Researcher: The target is the transcriptional regulator WhiB from an Actinomycetes bacterium: MENNMSELSSRSSWWGLASCQGVNPDLFFPASEQDATPALEICASCPVREVCLEHALASEEREGIWGATTPRQRREMRRSKSA

The starting design is a 94-residue minibinder: PSLKELVEAFKAVQALRYALLDDDDEKIAEARAALSNEYLRIIVEFLRQNGVEFGIDVDKVDVKKLSKEELLKLARDFSFVIQHQFPPAVLYSP

How does it sit?

Modeller: All structures and binding changes here are computed, not measured. The binder's helix 4 sets F80 against target C20, P25, F28, F29 and W66, with H84 and Q83 alongside. Helix 1 meets a charged target loop, E61 to E63.

Researcher: What does L72K+R76H do to the binder?

Modeller: In helix 4, L72 has no lasting target contact, while R76 lies against target F29 and salt-bridges E63. Predicted binding is far weaker. No reliable pose emerges, so losing that bridge is only a possible cause.

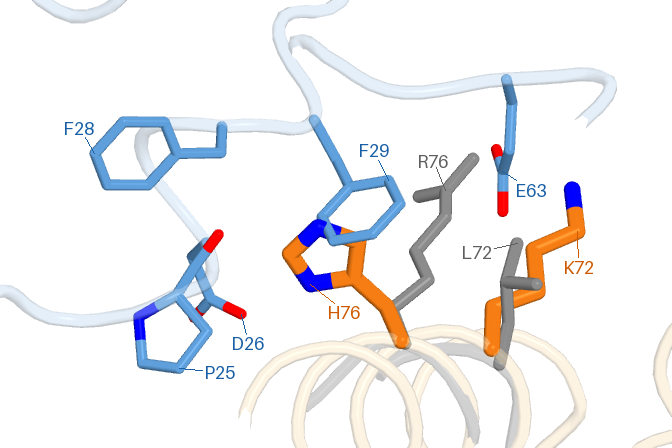
L72K+R76H is overlaid on the earlier pose near target F29 and E63, with old side chains gray, new ones orange and target residues blue. In every panel, a dashed line is a polar contact in that particular model; the description keeps to bonds found in a majority of the models.

Researcher: And N50I+F80Y+P87A?

Modeller: N50 in helix 3 grazes target W15, F80 occupies its hydrophobic patch, and loop residue P87 brushes target S10, S12 and H55. The variant scores about level with the start. Y80 keeps the same neighbors, suggesting either ring fits; I50 loses contact, and A87 only grazes target H55.

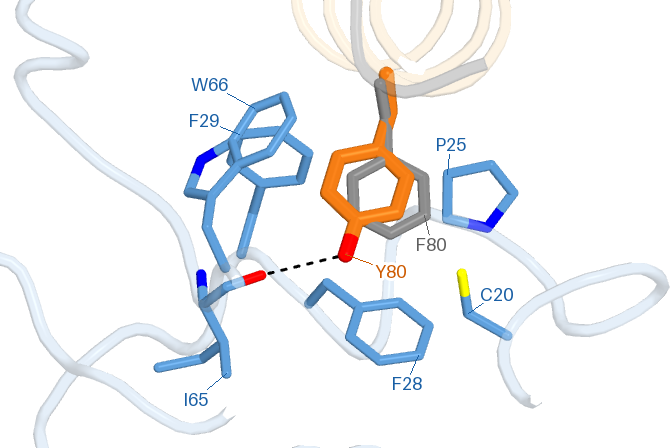
F80Y is shown among target P25, F28, F29 and W66.

Researcher: What about D22Y+D77L+Q83F?

Modeller: D22 in helix 1 salt-bridges target R62. In helix 4, D77 touches target P25 near D26, and Q83 hydrogen-bonds to target H55, S59 and E61. The modelled interface deteriorates. L77 and F83 still make packing contacts, but the bridge and side-chain hydrogen bonds vanish, probably outweighing any relief of repulsion from target D26.

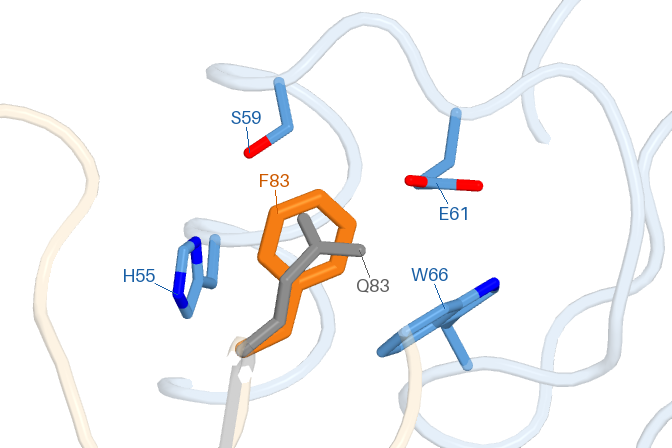
Q83F is shown with target H55, S59, E61 and W66.

Researcher: What happens with V58P?

Modeller: V58 sits in a loop off the interface. Predicted binding is essentially unchanged, and proline makes no contact either.

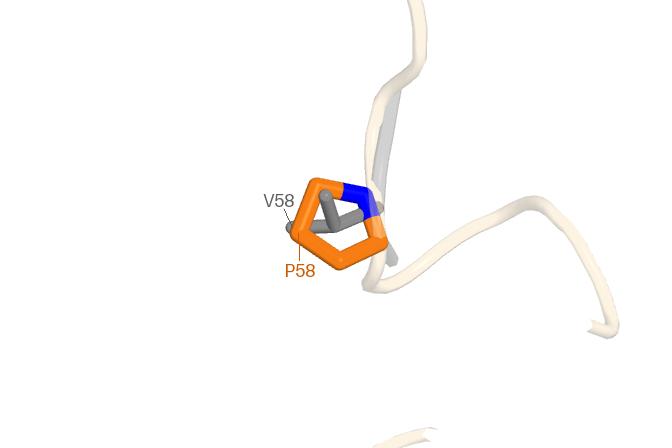
V58P is shown with no target residue nearby.

Researcher: And I43A+K65S?

Modeller: Neither I43 in helix 3 nor loop residue K65 engages the target. This scores much like the start, plausibly because both replacements also stay out of contact.

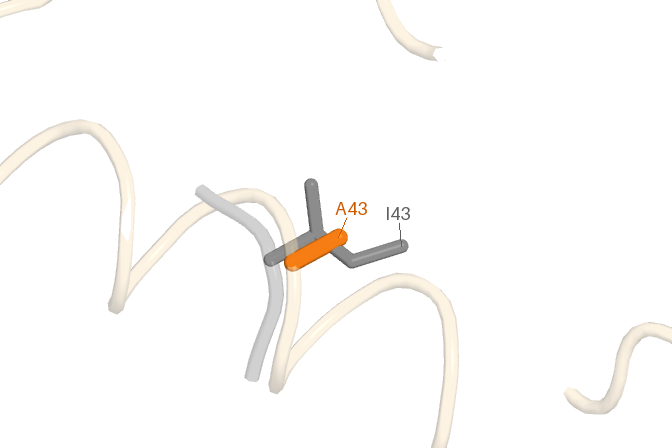
I43A appears with no target residue in range.

Researcher: How does L6Y+D77A+Q85V fare?

Modeller: L6 in helix 1 has no target partner, and D77 sits near the like-charged target D26. Q85 in helix 4 rests on target W15 and shares a backbone hydrogen bond with S12. The modelled interface improves, making this the current lead. A77 and V85 retain target P25 and W15 respectively, Y6 stays free, and binder N50 gains a hydrogen bond to W15, although the S12 bond goes. Removing charge repulsion may contribute, but no substitution is isolated.

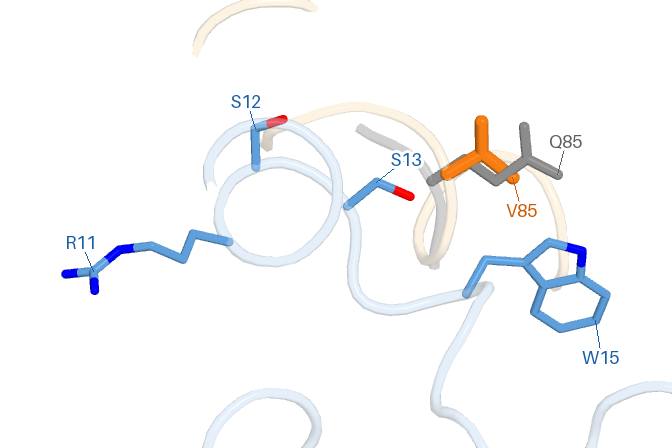
Q85V is shown beside target S12 and W15.

Researcher: What does F46Y do on that background?

Modeller: F46 in helix 3 makes no stable target contact. The substitution is computed to be strongly unfavorable. Y46 makes none either, but binder N50 loses target W15, and binder V52 shifts from target P25 to W15. The added hydroxyl may disturb the binder's own packing.

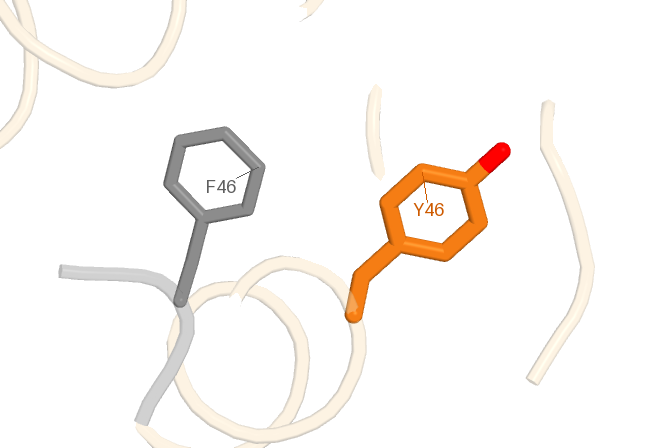
F46Y is shown with the old binder overlaid on the new pose and no target residue nearby.

Researcher: And P88A?

Modeller: P88 in helix 5 leans on target H55. Predicted binding is stronger, and this becomes the current lead. Alanine only skims that histidine, so contacts don't explain the gain; a less constrained backbone might.

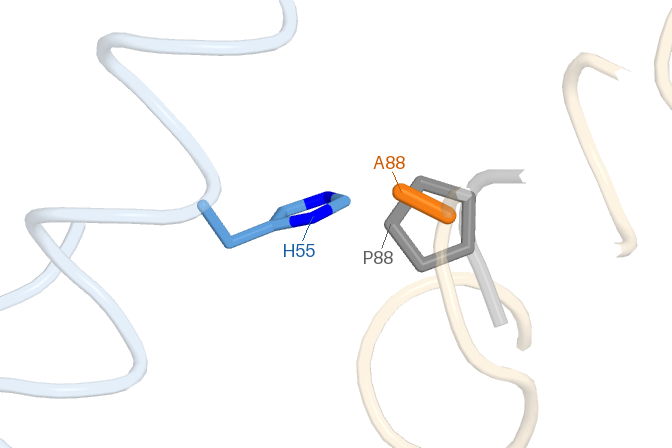
P88A is shown next to target H55.

Researcher: What about K73N+Q83H?

Modeller: K73 in helix 4 now just grazes target D26, while Q83 hydrogen-bonds to target H55 and E61. The variant scores far below the current lead. N73 remains marginal, and H83 keeps the packing but loses those bonds, the likelier cause.

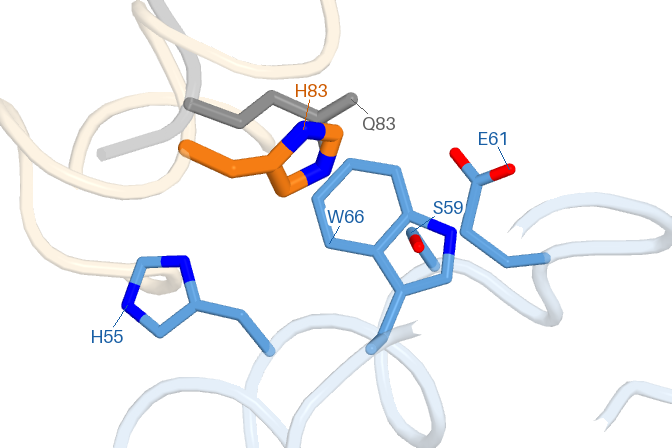
Q83H appears with target H55, S59, E61 and W66.

Researcher: What does F80Y do alone?

Modeller: F80 still nestles among the target's aromatic residues. The modelled interface is about as good as before, so phenylalanine stays. Tyrosine adds a hydrogen bond to the backbone of target I65, perhaps only repaying the cost of burying its hydroxyl.

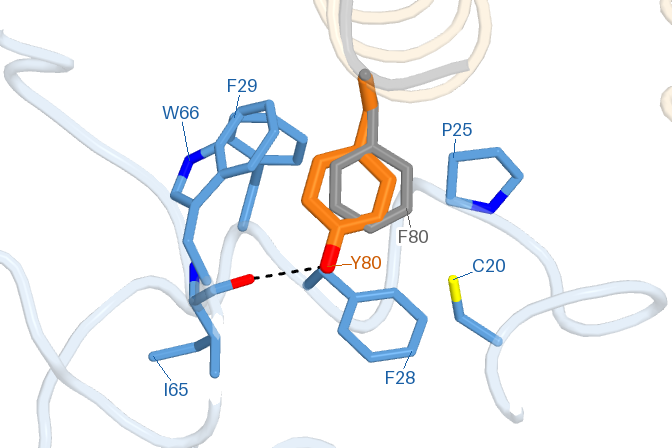
F80Y is shown with target F28, F29, I65 and W66.

Researcher: And L3S+Y18D+K73Y?

Modeller: In helix 1, L3 touches target M5 and Y18 lies against target R62; K73 brushes target D26. Together the substitutions are expected to hurt greatly. D18 salt-bridges target R62 and Y73 hydrogen-bonds to target N24, but S3 loses its partner. New polar contacts apparently fail to replace the larger side chains' packing in helix 1.

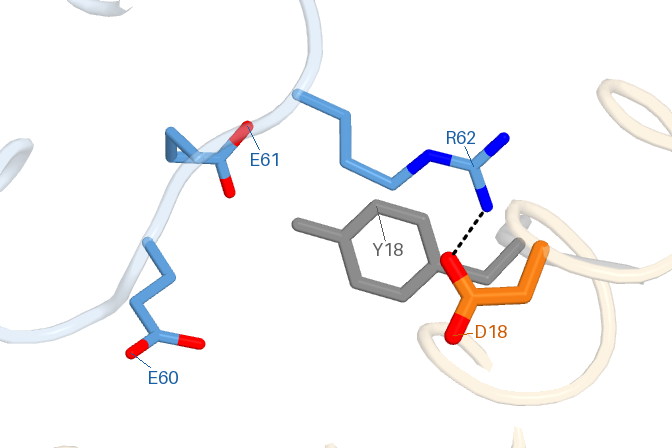
Y18D is shown beside target E60, E61 and R62.

Researcher: How about L3E+A77K?

Modeller: L3 and A77 rest on target M5 and P25 respectively. Predicted binding is much weaker. K77 keeps its contact, but E3 disengages, and binder N50 and V52 lose target W15 and P25. A polar residue at position 3 or lysine's bulk could be responsible.

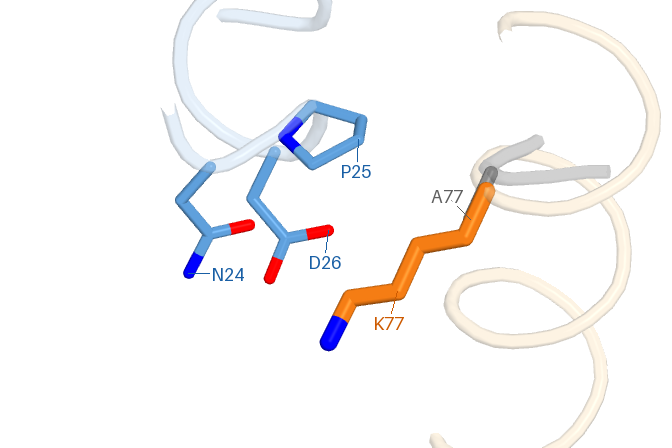
A77K appears near target N24, P25 and D26.

Researcher: What comes of K73V+R76Q+Y92V?

Modeller: K73 skims target D26, R76 pairs with target E63, and Y92 in helix 5 covers target S59. The modelled interface deteriorates sharply. Both valines make only glancing contact. Q76 keeps target F29, but neither it nor binder R17 bridges to E63, suggesting that charge pairing there matters.

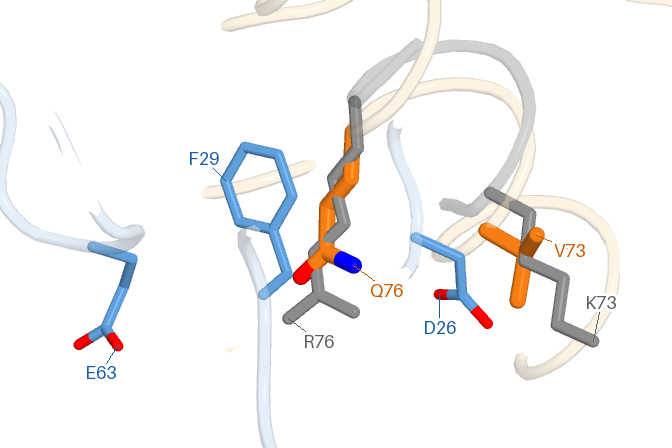
K73V+R76Q is shown with target D26, F29 and E63.

Researcher: And E45D+V85Q+A88P?

Modeller: E45 in helix 3 is off the interface, V85 contacts target W15, and A88 grazes target H55. The combination is computed to be highly unfavorable. D45 stays free, Q85 hydrogen-bonds to target R11 and S12, and P88 settles against target H55. Undoing the favorable P88A probably contributes, as may binder N50's lost packing against target W15.

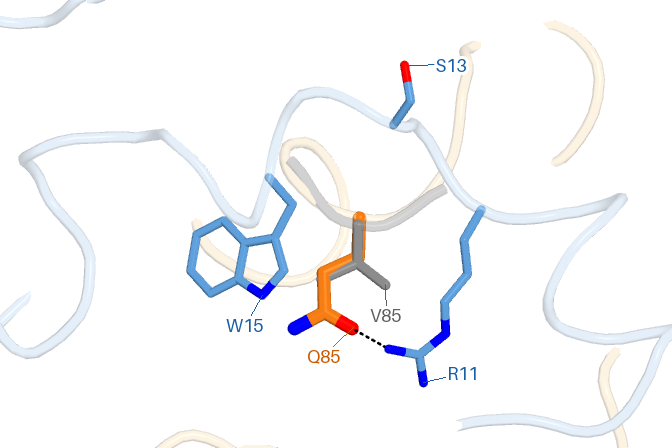
V85Q is shown near target R11, S13 and W15.

Researcher: What about A9V+F86L?

Modeller: A9 in helix 1 has no target partner, and loop residue F86 brushes target S12. The variant scores above the current lead and replaces it. V9 stays out of contact, L86 grazes target S13, and binder H84 gains a backbone hydrogen bond to that serine. Leucine may let this segment settle, though valine could also contribute.

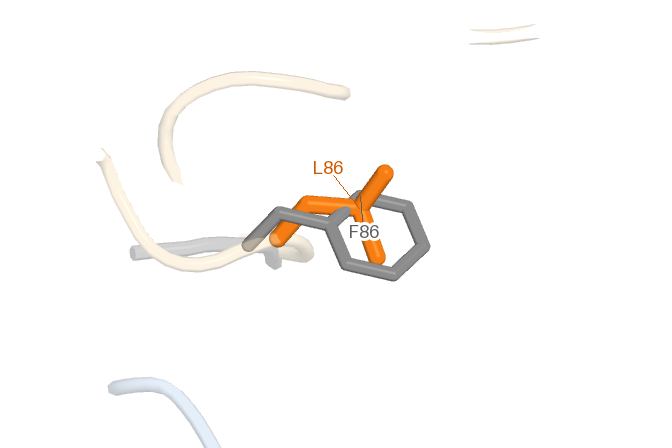
F86L is shown with no target residue close enough to draw.

Researcher: And L21Y?

Modeller: L21 in helix 1 touches target E63. Predicted binding holds about steady, so leucine stays. Tyrosine also reaches target R62, but binder R76 loses its packing against E63, possibly an even trade.

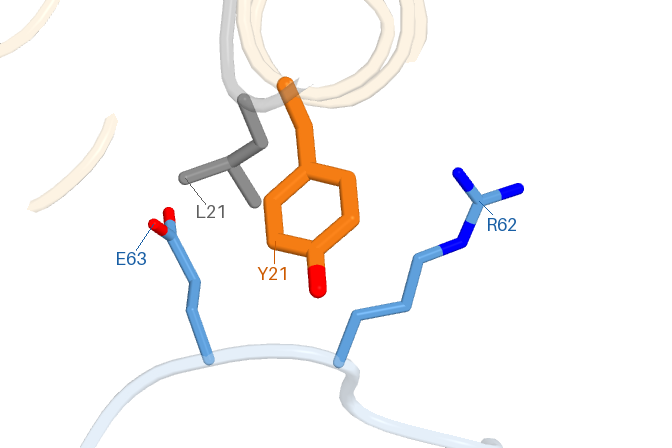
L21Y appears beside target R62 and E63.

Researcher: Which design is best overall?

Modeller: It carries L6Y+A9V+D77A+Q85V+F86L+P88A, with a confidently modelled interface and far stronger predicted binding than the start: PSLKEYVEVFKAVQALRYALLDDDDEKIAEARAALSNEYLRIIVEFLRQNGVEFGIDVDKVDVKKLSKEELLKLARAFSFVIQHVLPAAVLYSP

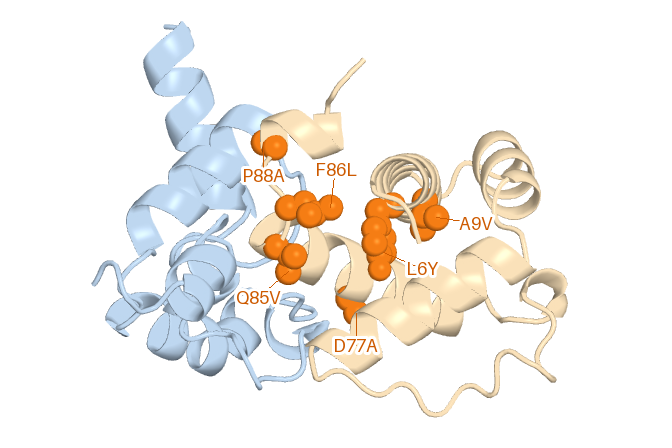
The final complex shows the target in pale blue and the binder in pale orange, with changed side chains as orange spheres.

Researcher: What does this target want from a binder?

Modeller: The predictions favor an aromatic ring at binder position 80, either phenylalanine or tyrosine, and H84 against target W14, W15 and W66. They favor glutamine at 83 for hydrogen bonds to target H55 and E61, and arginines at 17 and 76 facing target E63. Binder Y18 and D22 meet target R62, while N50 and Y92 reach target W15 and S59 respectively.

Alanine is preferred to proline at binder position 88. Small, uncharged A77 and nonpolar L3, V85 and L86 also suit the model, though that evidence comes from combined substitutions. The predictions argue against rings at 83, tyrosine at 46 and giving up R76, and extra polar contacts alone do not ensure stronger computed binding.